Nanobody edits against the CRISPR-associated endoribonuclease Cas2

The target was the CRISPR-associated endoribonuclease Cas2 from Pseudomonadota: MPLYVISYDLRAPNKDYQPLWDEMDRLGGHKPLQSVYFLNVNTAKAATLREHLAKFIDDNDQLIVVPFDDRPAHQKANSGTNDWINSNL

The starting nanobody, numbered sequentially along the chain like the target, was: QVQLQESGGGLVQAGGSLRLSCAASGNISLIAAVGWYRQAPGKERELVASIFGDGSTYYADSVKGRFTISRDNAKNTVYLQMNSLKPEDTAVYYCAAAELYSEAIDKLLERDFAYWGQGTQVTVSS

A model of the two together, with the target as the first chain:
């Protein structure tokens, strides 16, 4: 079962994106970088996760969902990143 | 994409048992979790039990120890065995399916369920 990295470019200046953060946090996600989340979600395909997250963003926003199963390498990622990887990989 | 059909509802005396069935058809590979909801007249719909792809389960406190959810993957069918039924269990019971879940979630929210059956009536007489 793959893990997912989610990257986004949020472009609606007056939209409240807190529902997006809340949903990714509810799913047990971790934010290793400012515009990135790691998620451990059980689903048939990456497209299903993308469609789910797209409900929380604007039509002009950008979003990519990438599966991974090897340990990511990182530099100066937010606190808790290694702990999250160790618990979910 | 996914169709769900409930069966097994009916009239039963208090203390009796029923087994509900939820048969899935269509693109069943999309199903990550299945839940049973119930709605009594004038009340909000409530999640009764769920079964996840890994076989783990959730039960509402009001049914723990009396209801058991199970799955037969060969038949693409999920069951709700309801024992020691009480008049307050009277409701329309709905099968619902979710396309994703996280192990961080014990209880799925109603919005997590993408597909819904038509419902089956369970009536428990005193």
């Amino acid at each position: 079962m793959p893990l997912y990295v989610i990257s986004y470019d949020l472009r609606a200046p007056n939209k409240d994106y807190q529902p997006l953060w809340d949903e990714m946090d509810r799913l047990g996600g971790h934010k290793p970088l400012q515009s990135v989340y790691f998620l451990n979600v059980n689903t048939a395909k990456a497209a299903t996760l993308r469609e789910h997250l797209a409900k929380f963003i604007d039509d002009n926003d950008q979003l990519i969902v990438v599966p991974f199963d090897d340990r990511p390498a990182h530099q100066k990622a937010n606190s808790g990143t290694n702990d999250w990887i160790n618990s979910n990989l | 994409q996914v169709q769900l059909q409930e069966s097994g509802g009916g009239l039963v005396q208090a203390g009796g048992s029923l087994r509900l069935s939820c048969a899935a058809s269509g693109n069943i590979s999309l199903i990550a979790a299945v839940g049973w909801y119930r709605q009594a007249p004038g009340k909000e719909r409530e999640l009764v039990a769920s079964i996840f792809g890994d076989g783990s389960t959730y039960y509402a406190d009001s049914v723990k120890g009396r209801f058991t959810i199970s799955r037969d993957n060969a038949k693409n069918t999920v069951y709700l065995q309801m024992n020691s039924l009480k008049p307050e269990d009277t409701a329309v019971y709905y099968c619902a399916a979710a396309e994703l879940y996280s192990e961080a979630i014990d209880k799925l929210l109603e919005r997590d369920f993408a597909y819904w059956g038509q419902g089956t009536q369970v009536t428990v007489s005193s």

Every structure and every statement about binding here came from computation, and none was measured in an experiment.

The first step made the edit L109F in the nanobody's CDR3 loop, and predicted affinity was lower. The leucine had rested against R26, a helical residue of the target, and the phenylalanine did the same without finding another partner. Elsewhere in the loop, the binder's L100 lost touch with target T43. An aromatic ring can stack well on an arginine, but here the extra bulk may have disturbed how the loop sat. The starting design remained the template.

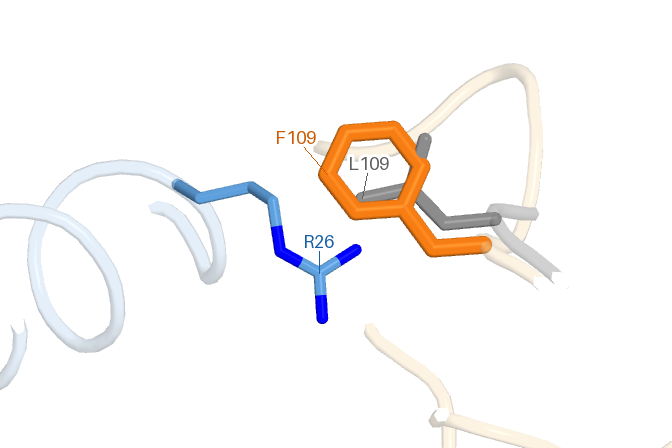
L109F is shown beside target R26, with the old side chain in gray, the new one in orange and the target in blue. Here and below, any dashes link polar atoms that lie close in one sampled model; the discussion ignores those that don't recur across predictions.

D112N, further along CDR3, lowered predicted affinity sharply. The aspartate had formed a salt bridge with target R26 while lying near the like charge of target E23. Asparagine has almost the same shape but is neutral, and with it the complex could not be modelled with any confidence. The likely reading was that the attraction to R26 was worth much more than any relief from repulsion by E23.

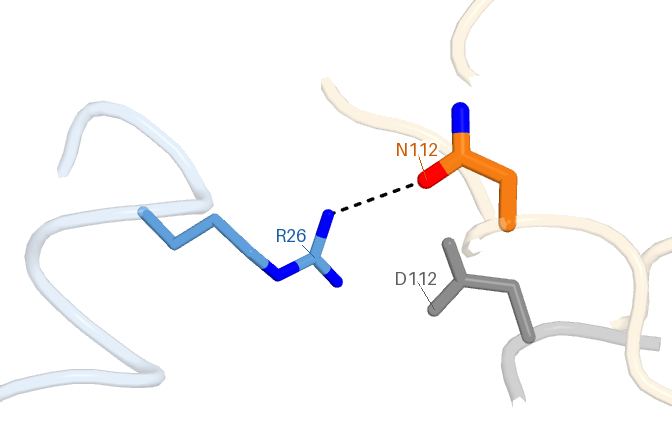
A close-up shows D112N with target R26.

With I105D, also in CDR3, predicted affinity was again much lower. The isoleucine had lain against target R26, and the aspartate replaced that contact with a salt bridge to the same residue, while binder L100 came away from target T43. A new salt bridge can look like a gain, but R26 already had a partner in binder D112, and a charged group pays a price for shedding water. Position 105 seemed better suited to a nonpolar side chain covering the arginine.

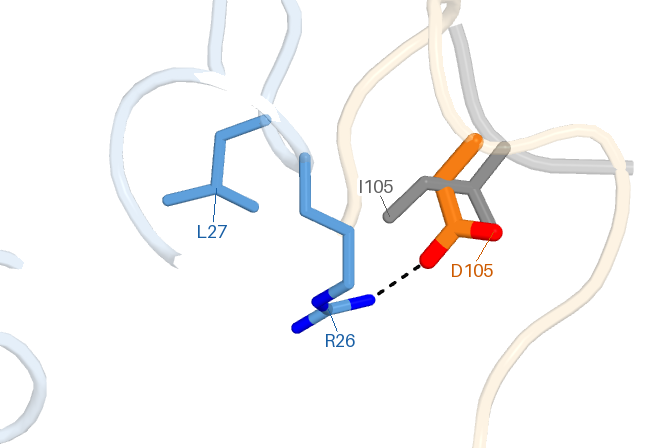
I105D is drawn with target R26 and L27.

The next step, A32I in CDR1, gave lower predicted affinity. The alanine had only grazed N42, in a loop of the target, and the isoleucine made fuller contact with it. That added contact did not explain the loss. One possibility was that a bulky, branched hydrocarbon was a poor neighbor for a polar residue already engaged by binder Y101.

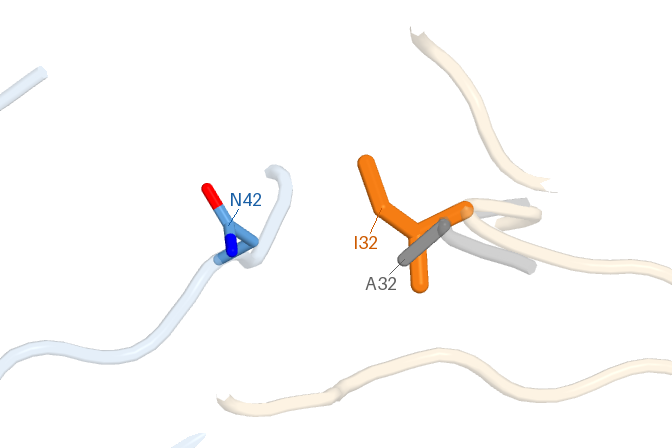
This view shows A32I next to target N42.

Predicted affinity fell with D112E, though less than it had with asparagine at this position. The glutamate kept the salt bridge to target R26 and still lay near target E23. Elsewhere, binder E99 gained a hydrogen bond to target T48, and binder L100 came into contact with that threonine too. These gains gave no reason for a decline. The longer, more flexible acid may simply have placed its charge less well between R26 and E23, and the template kept its aspartate.

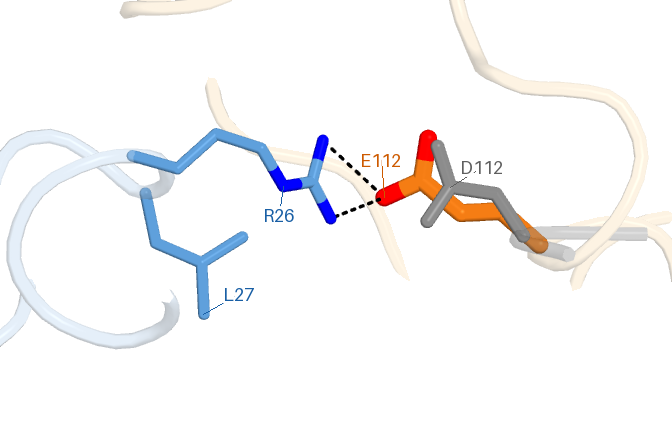
D112E appears with target R26 and L27.

Y101R, in CDR3, brought a large drop in predicted affinity. The tyrosine had held target N42 in two ways, through a hydrogen bond between the two backbones and by lying against the residue. The arginine variant yielded no reliable model of the complex, so its contacts could not be read. Arginine can make the same backbone bond in principle, which suggested that the trouble lay in exchanging a broad, rigid ring for a flexible, charged chain.

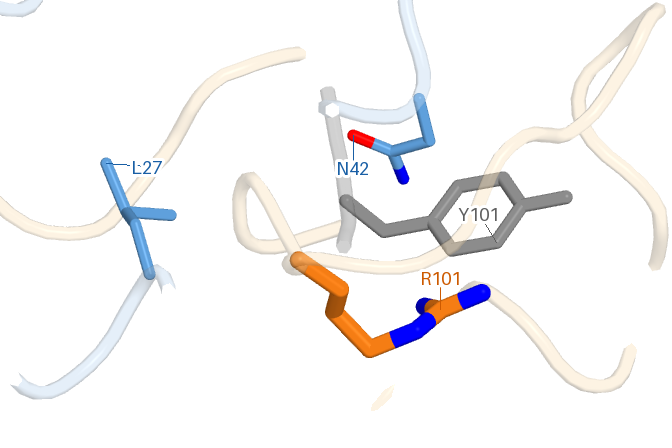
Y101R is shown with target L27 and N42.

After the edit E99P in CDR3, predicted affinity was far lower. The glutamate had made a backbone hydrogen bond to target T43 and leaned on target T48, although it also sat near the like charge of target E51. With proline, the nanobody's placement on the target became uncertain. Proline has no backbone NH and restricts the shape of the chain, so it plausibly upset a stretch of CDR3 that met the target through its main chain. It also removed the glutamate side chain, and the two effects could not be separated.

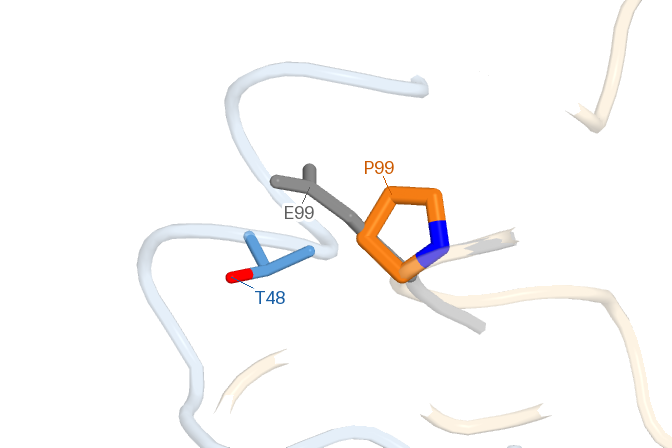
The E99P variant is laid onto the earlier design's pose, with target T48 drawn.

Y101Q left predicted affinity much lower than the template's. Like the tyrosine, the glutamine kept the backbone hydrogen bond with target N42 and lay against that residue, so the contacts alone did not account for the loss. Since a neutral replacement had now fared badly too, arginine's charge could not be the whole story at this position. The tyrosine side chain itself seemed to matter, perhaps by covering more surface or by bracing the loop.

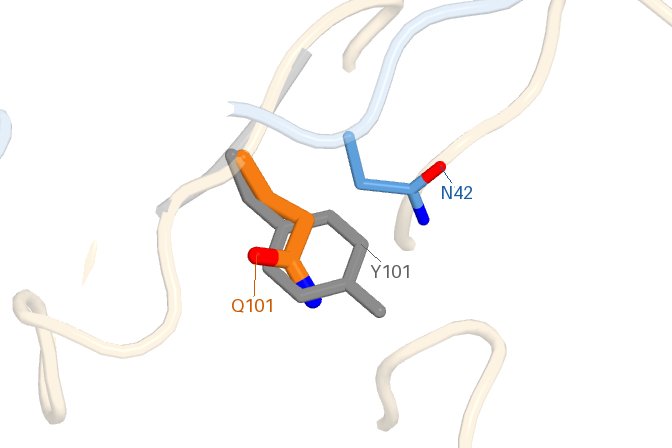
A close-up shows Y101Q against target N42.

Reversing a charge with E99R also lowered predicted affinity steeply. On paper, arginine might have turned the repulsion from target E51 into an attraction. In the prediction, no dependable binding arrangement emerged, and the glutamate's contacts with target T43 and T48 could not be confirmed for its replacement. The longer side chain may have fitted badly, or its positive charge may have been unwelcome near target K45. Together with the proline result, this suggested that glutamate was useful here despite its acidic neighbor.

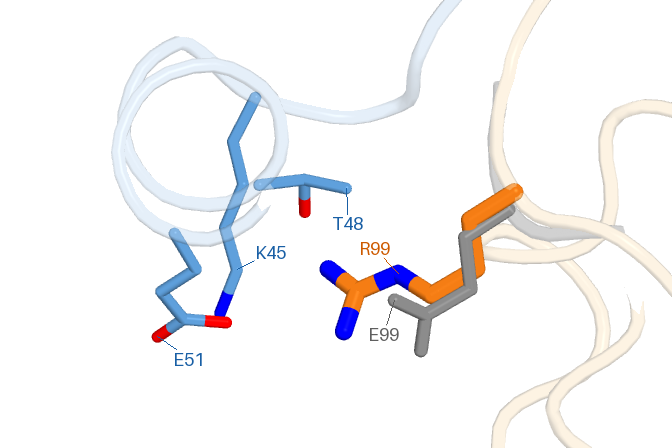
The E99R variant is laid onto the earlier design's pose, alongside target K45, T48 and E51.

I105V raised predicted affinity. Where the isoleucine had touched only target R26, the valine lay against both R26 and the neighboring L27. Valine keeps the branched, nonpolar character that aspartate had lacked, but is one carbon smaller than isoleucine. The trim probably let this part of CDR3 settle more snugly against the target helix. The design carrying V105 became the template.

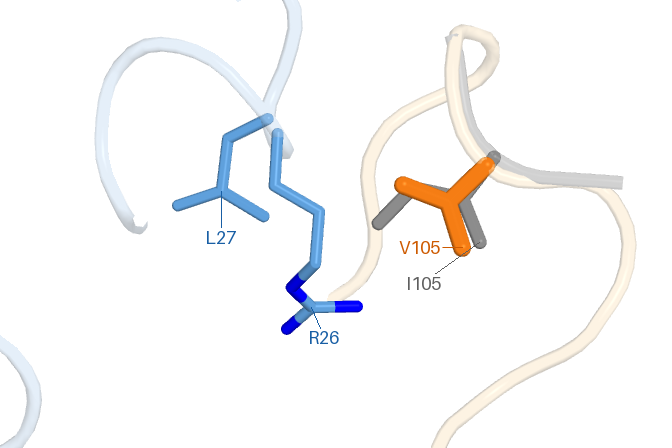
I105V is drawn with target R26 and L27.

D112E was then tried on the V105 template, and predicted affinity came out lower. As before, glutamate preserved both the salt bridge to target R26 and the closeness to target E23. Binder L30, in CDR1, picked up a contact with target K45, while binder E99 gained a hydrogen bond to target T48 and was no longer close to E51. These changes looked favorable and left the result unexplained. Still, the same outcome on two templates supported a preference for the shorter acid.

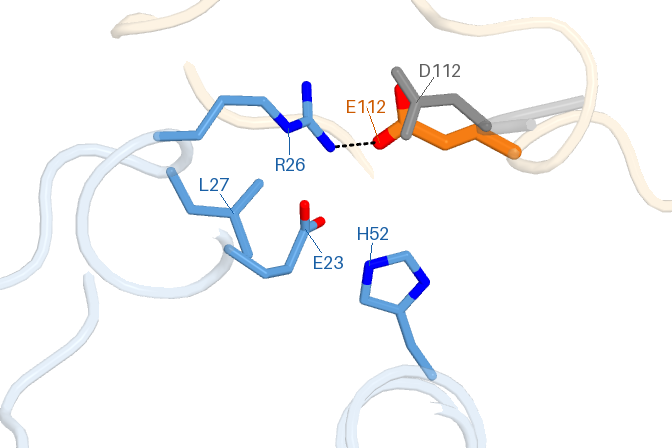
D112E is shown among target E23, R26, L27 and H52.

For Y101N, predicted affinity was far below the template's. The tyrosine's backbone bond and contact with target N42 gave way to a model too uncertain to interpret. Asparagine is smaller than glutamine and offers still less of the ring's surface. Arginine, glutamine and asparagine had all cost heavily, which fitted the idea that a polar, nonaromatic side chain could not do the tyrosine's job.

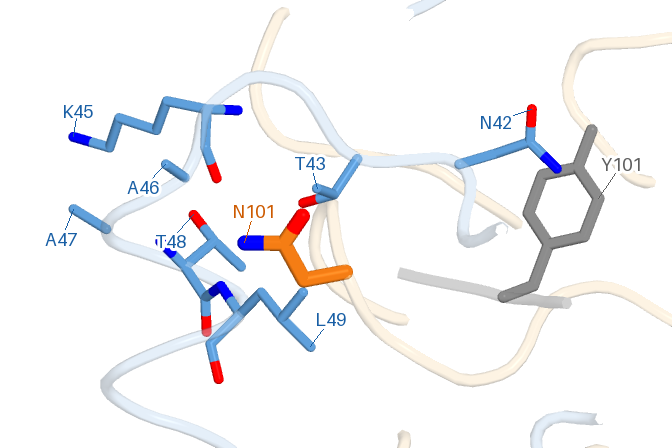
The Y101N variant is laid onto the earlier design's pose, with target N42, T43 and K45 through L49 drawn.

The edit L109W lowered predicted affinity. Tryptophan lay against target R26 just as leucine had, and its much larger ring system reached nothing new on the target. The contacts gave no direct cause, but the result echoed the one with phenylalanine and suggested that this position had little use for a large, flat side chain. Leucine stayed in the template.

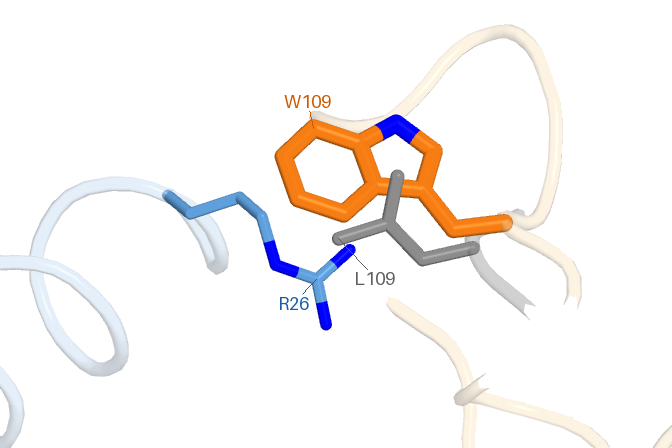
This view shows L109W beside target R26.

E103Q, in CDR3, left predicted affinity essentially unchanged. Both the glutamate and the glutamine only brushed target N42. Removing a negative charge had been very costly at binder position 112, where it took part in a salt bridge, but the charge at 103 had no such partner and appeared dispensable. With nothing gained, the edit was not carried forward.

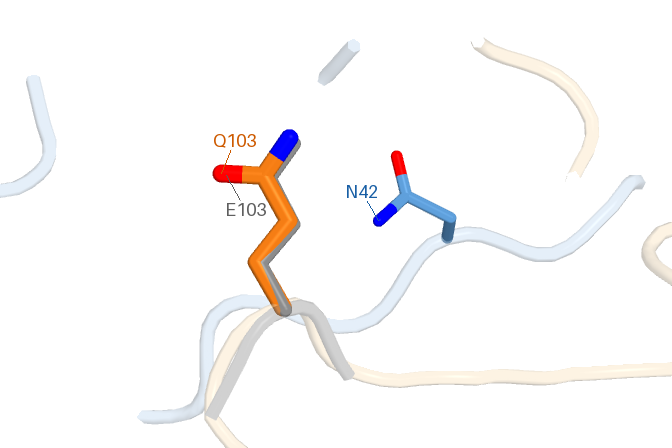
E103Q appears next to target N42.

Predicted affinity was higher with L100F in CDR3. In the V105 template, the leucine had touched target L49 and H52. The phenylalanine kept H52, gave up L49 and reached V41 and T48, spanning the gap between a target loop and the helix beside it. Binder E99 also gained a hydrogen bond to T48 and was no longer near E51. Those same shifts at E99 had accompanied D112E without a net benefit, so the ring's fit against the valine, threonine and histidine was the likelier source of the gain. The template now carried both F100 and V105.

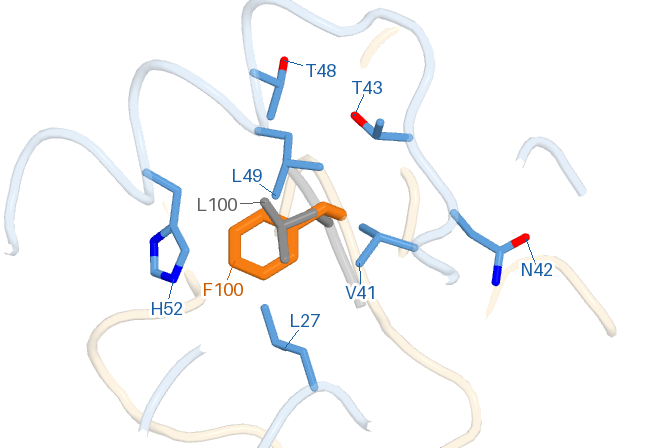
L100F is shown with target L27, V41, N42, T43, T48, L49 and H52.

Repeating L109F on the F100/V105 template gave lower predicted affinity. Phenylalanine once more matched leucine's contact with target R26 and added nothing. This time no contact was lost elsewhere, so the separation of binder L100 from target T43 in the first step could not be a general explanation. The preference for leucine seemed to belong to position 109 itself.

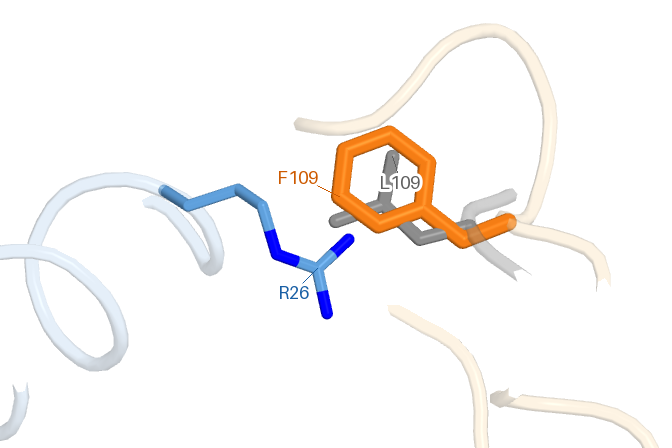
A close-up shows L109F with target R26.

With L109Y, predicted affinity dropped much further below the template's. The tyrosine also lay against target R26, and the contacts did not reveal why it fared worse than the other rings. Size alone could not be the reason, since the larger tryptophan had cost less on the previous template. The hydroxyl may have lacked a good partner, adding to the apparent mismatch that all three aromatic residues showed here.

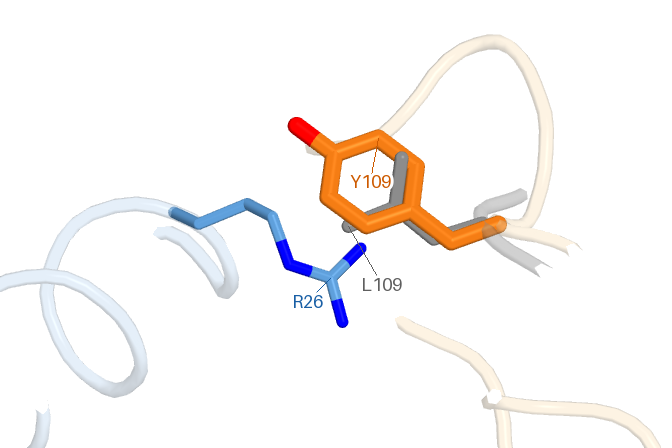
L109Y is drawn beside target R26.

F100W produced a large fall in predicted affinity. The tryptophan retained the phenylalanine's contacts with target V41, T48 and H52 and extended to L27, while binder S102 gained a hydrogen bond to the backbone of target N40. The contacts thus looked richer and did not explain the loss. A site that favored phenylalanine over leucine may have been overfilled by the double ring, or may have poorly accommodated its polar NH. F100 was kept.

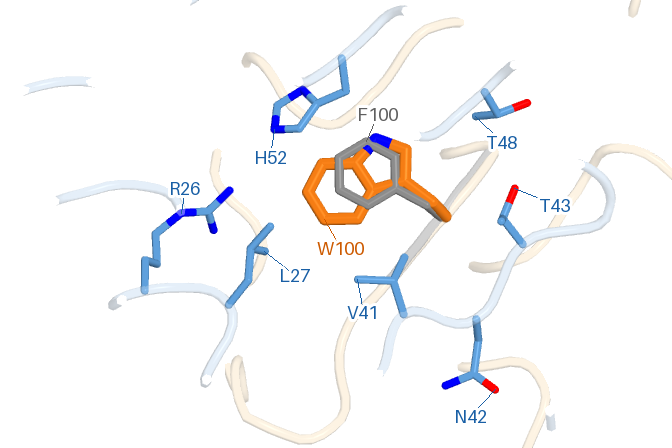
F100W is shown among target R26, L27, V41, N42, T43, T48 and H52.

The best design overall was L100F/I105V, which had higher predicted affinity than the starting nanobody and a confidently modelled interface: QVQLQESGGGLVQAGGSLRLSCAASGNISLIAAVGWYRQAPGKERELVASIFGDGSTYYADSVKGRFTISRDNAKNTVYLQMNSLKPEDTAVYYCAAAEFYSEAVDKLLERDFAYWGQGTQVTVSS

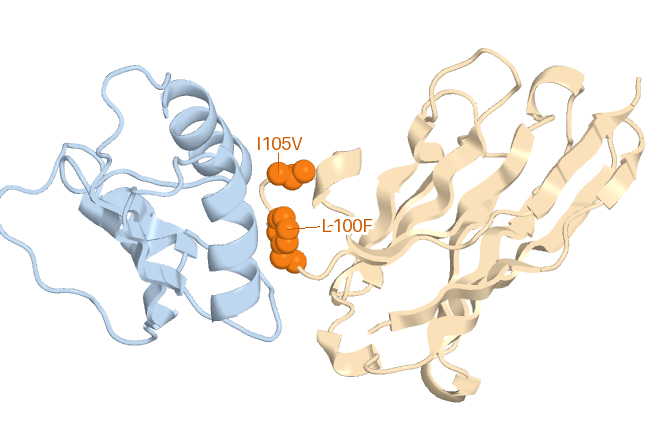
The whole final complex is shown with the target in pale blue, the binder in pale orange and the side chains that differ from the start as orange spheres.

The predictions favored a binder that engaged this target mainly through CDR3. Against the target's V41 to T43 loop and the helix bearing T48 and H52, they favored glutamate at binder position 99, hydrogen bonded to T43 and T48, then phenylalanine at 100 and tyrosine at 101, the latter joined backbone to backbone with N42. Around target R26 and L27, they favored a small, branched nonpolar residue at 105, leucine at 109 and aspartate at 112 for the salt bridge to R26. The final model also had binder S102 bonded to the backbone of target L27, binder R111 paired with target E23 and resting on F56, and binder L30 against target K45, though no edit tested those positions. Position 103 tolerated the loss of its charge.

The predictions disfavored proline or arginine at binder position 99, tryptophan at 100, polar nonaromatic residues at 101, aspartate at 105, aromatic rings at 109, a neutral or longer side chain at 112, and isoleucine in place of A32. Added contacts and even a new salt bridge often came with lower predicted affinity. What the models rewarded were modest changes in the size of nonpolar side chains, with the salt bridge from D112 and the backbone bonds to target N42 and T43 left in place.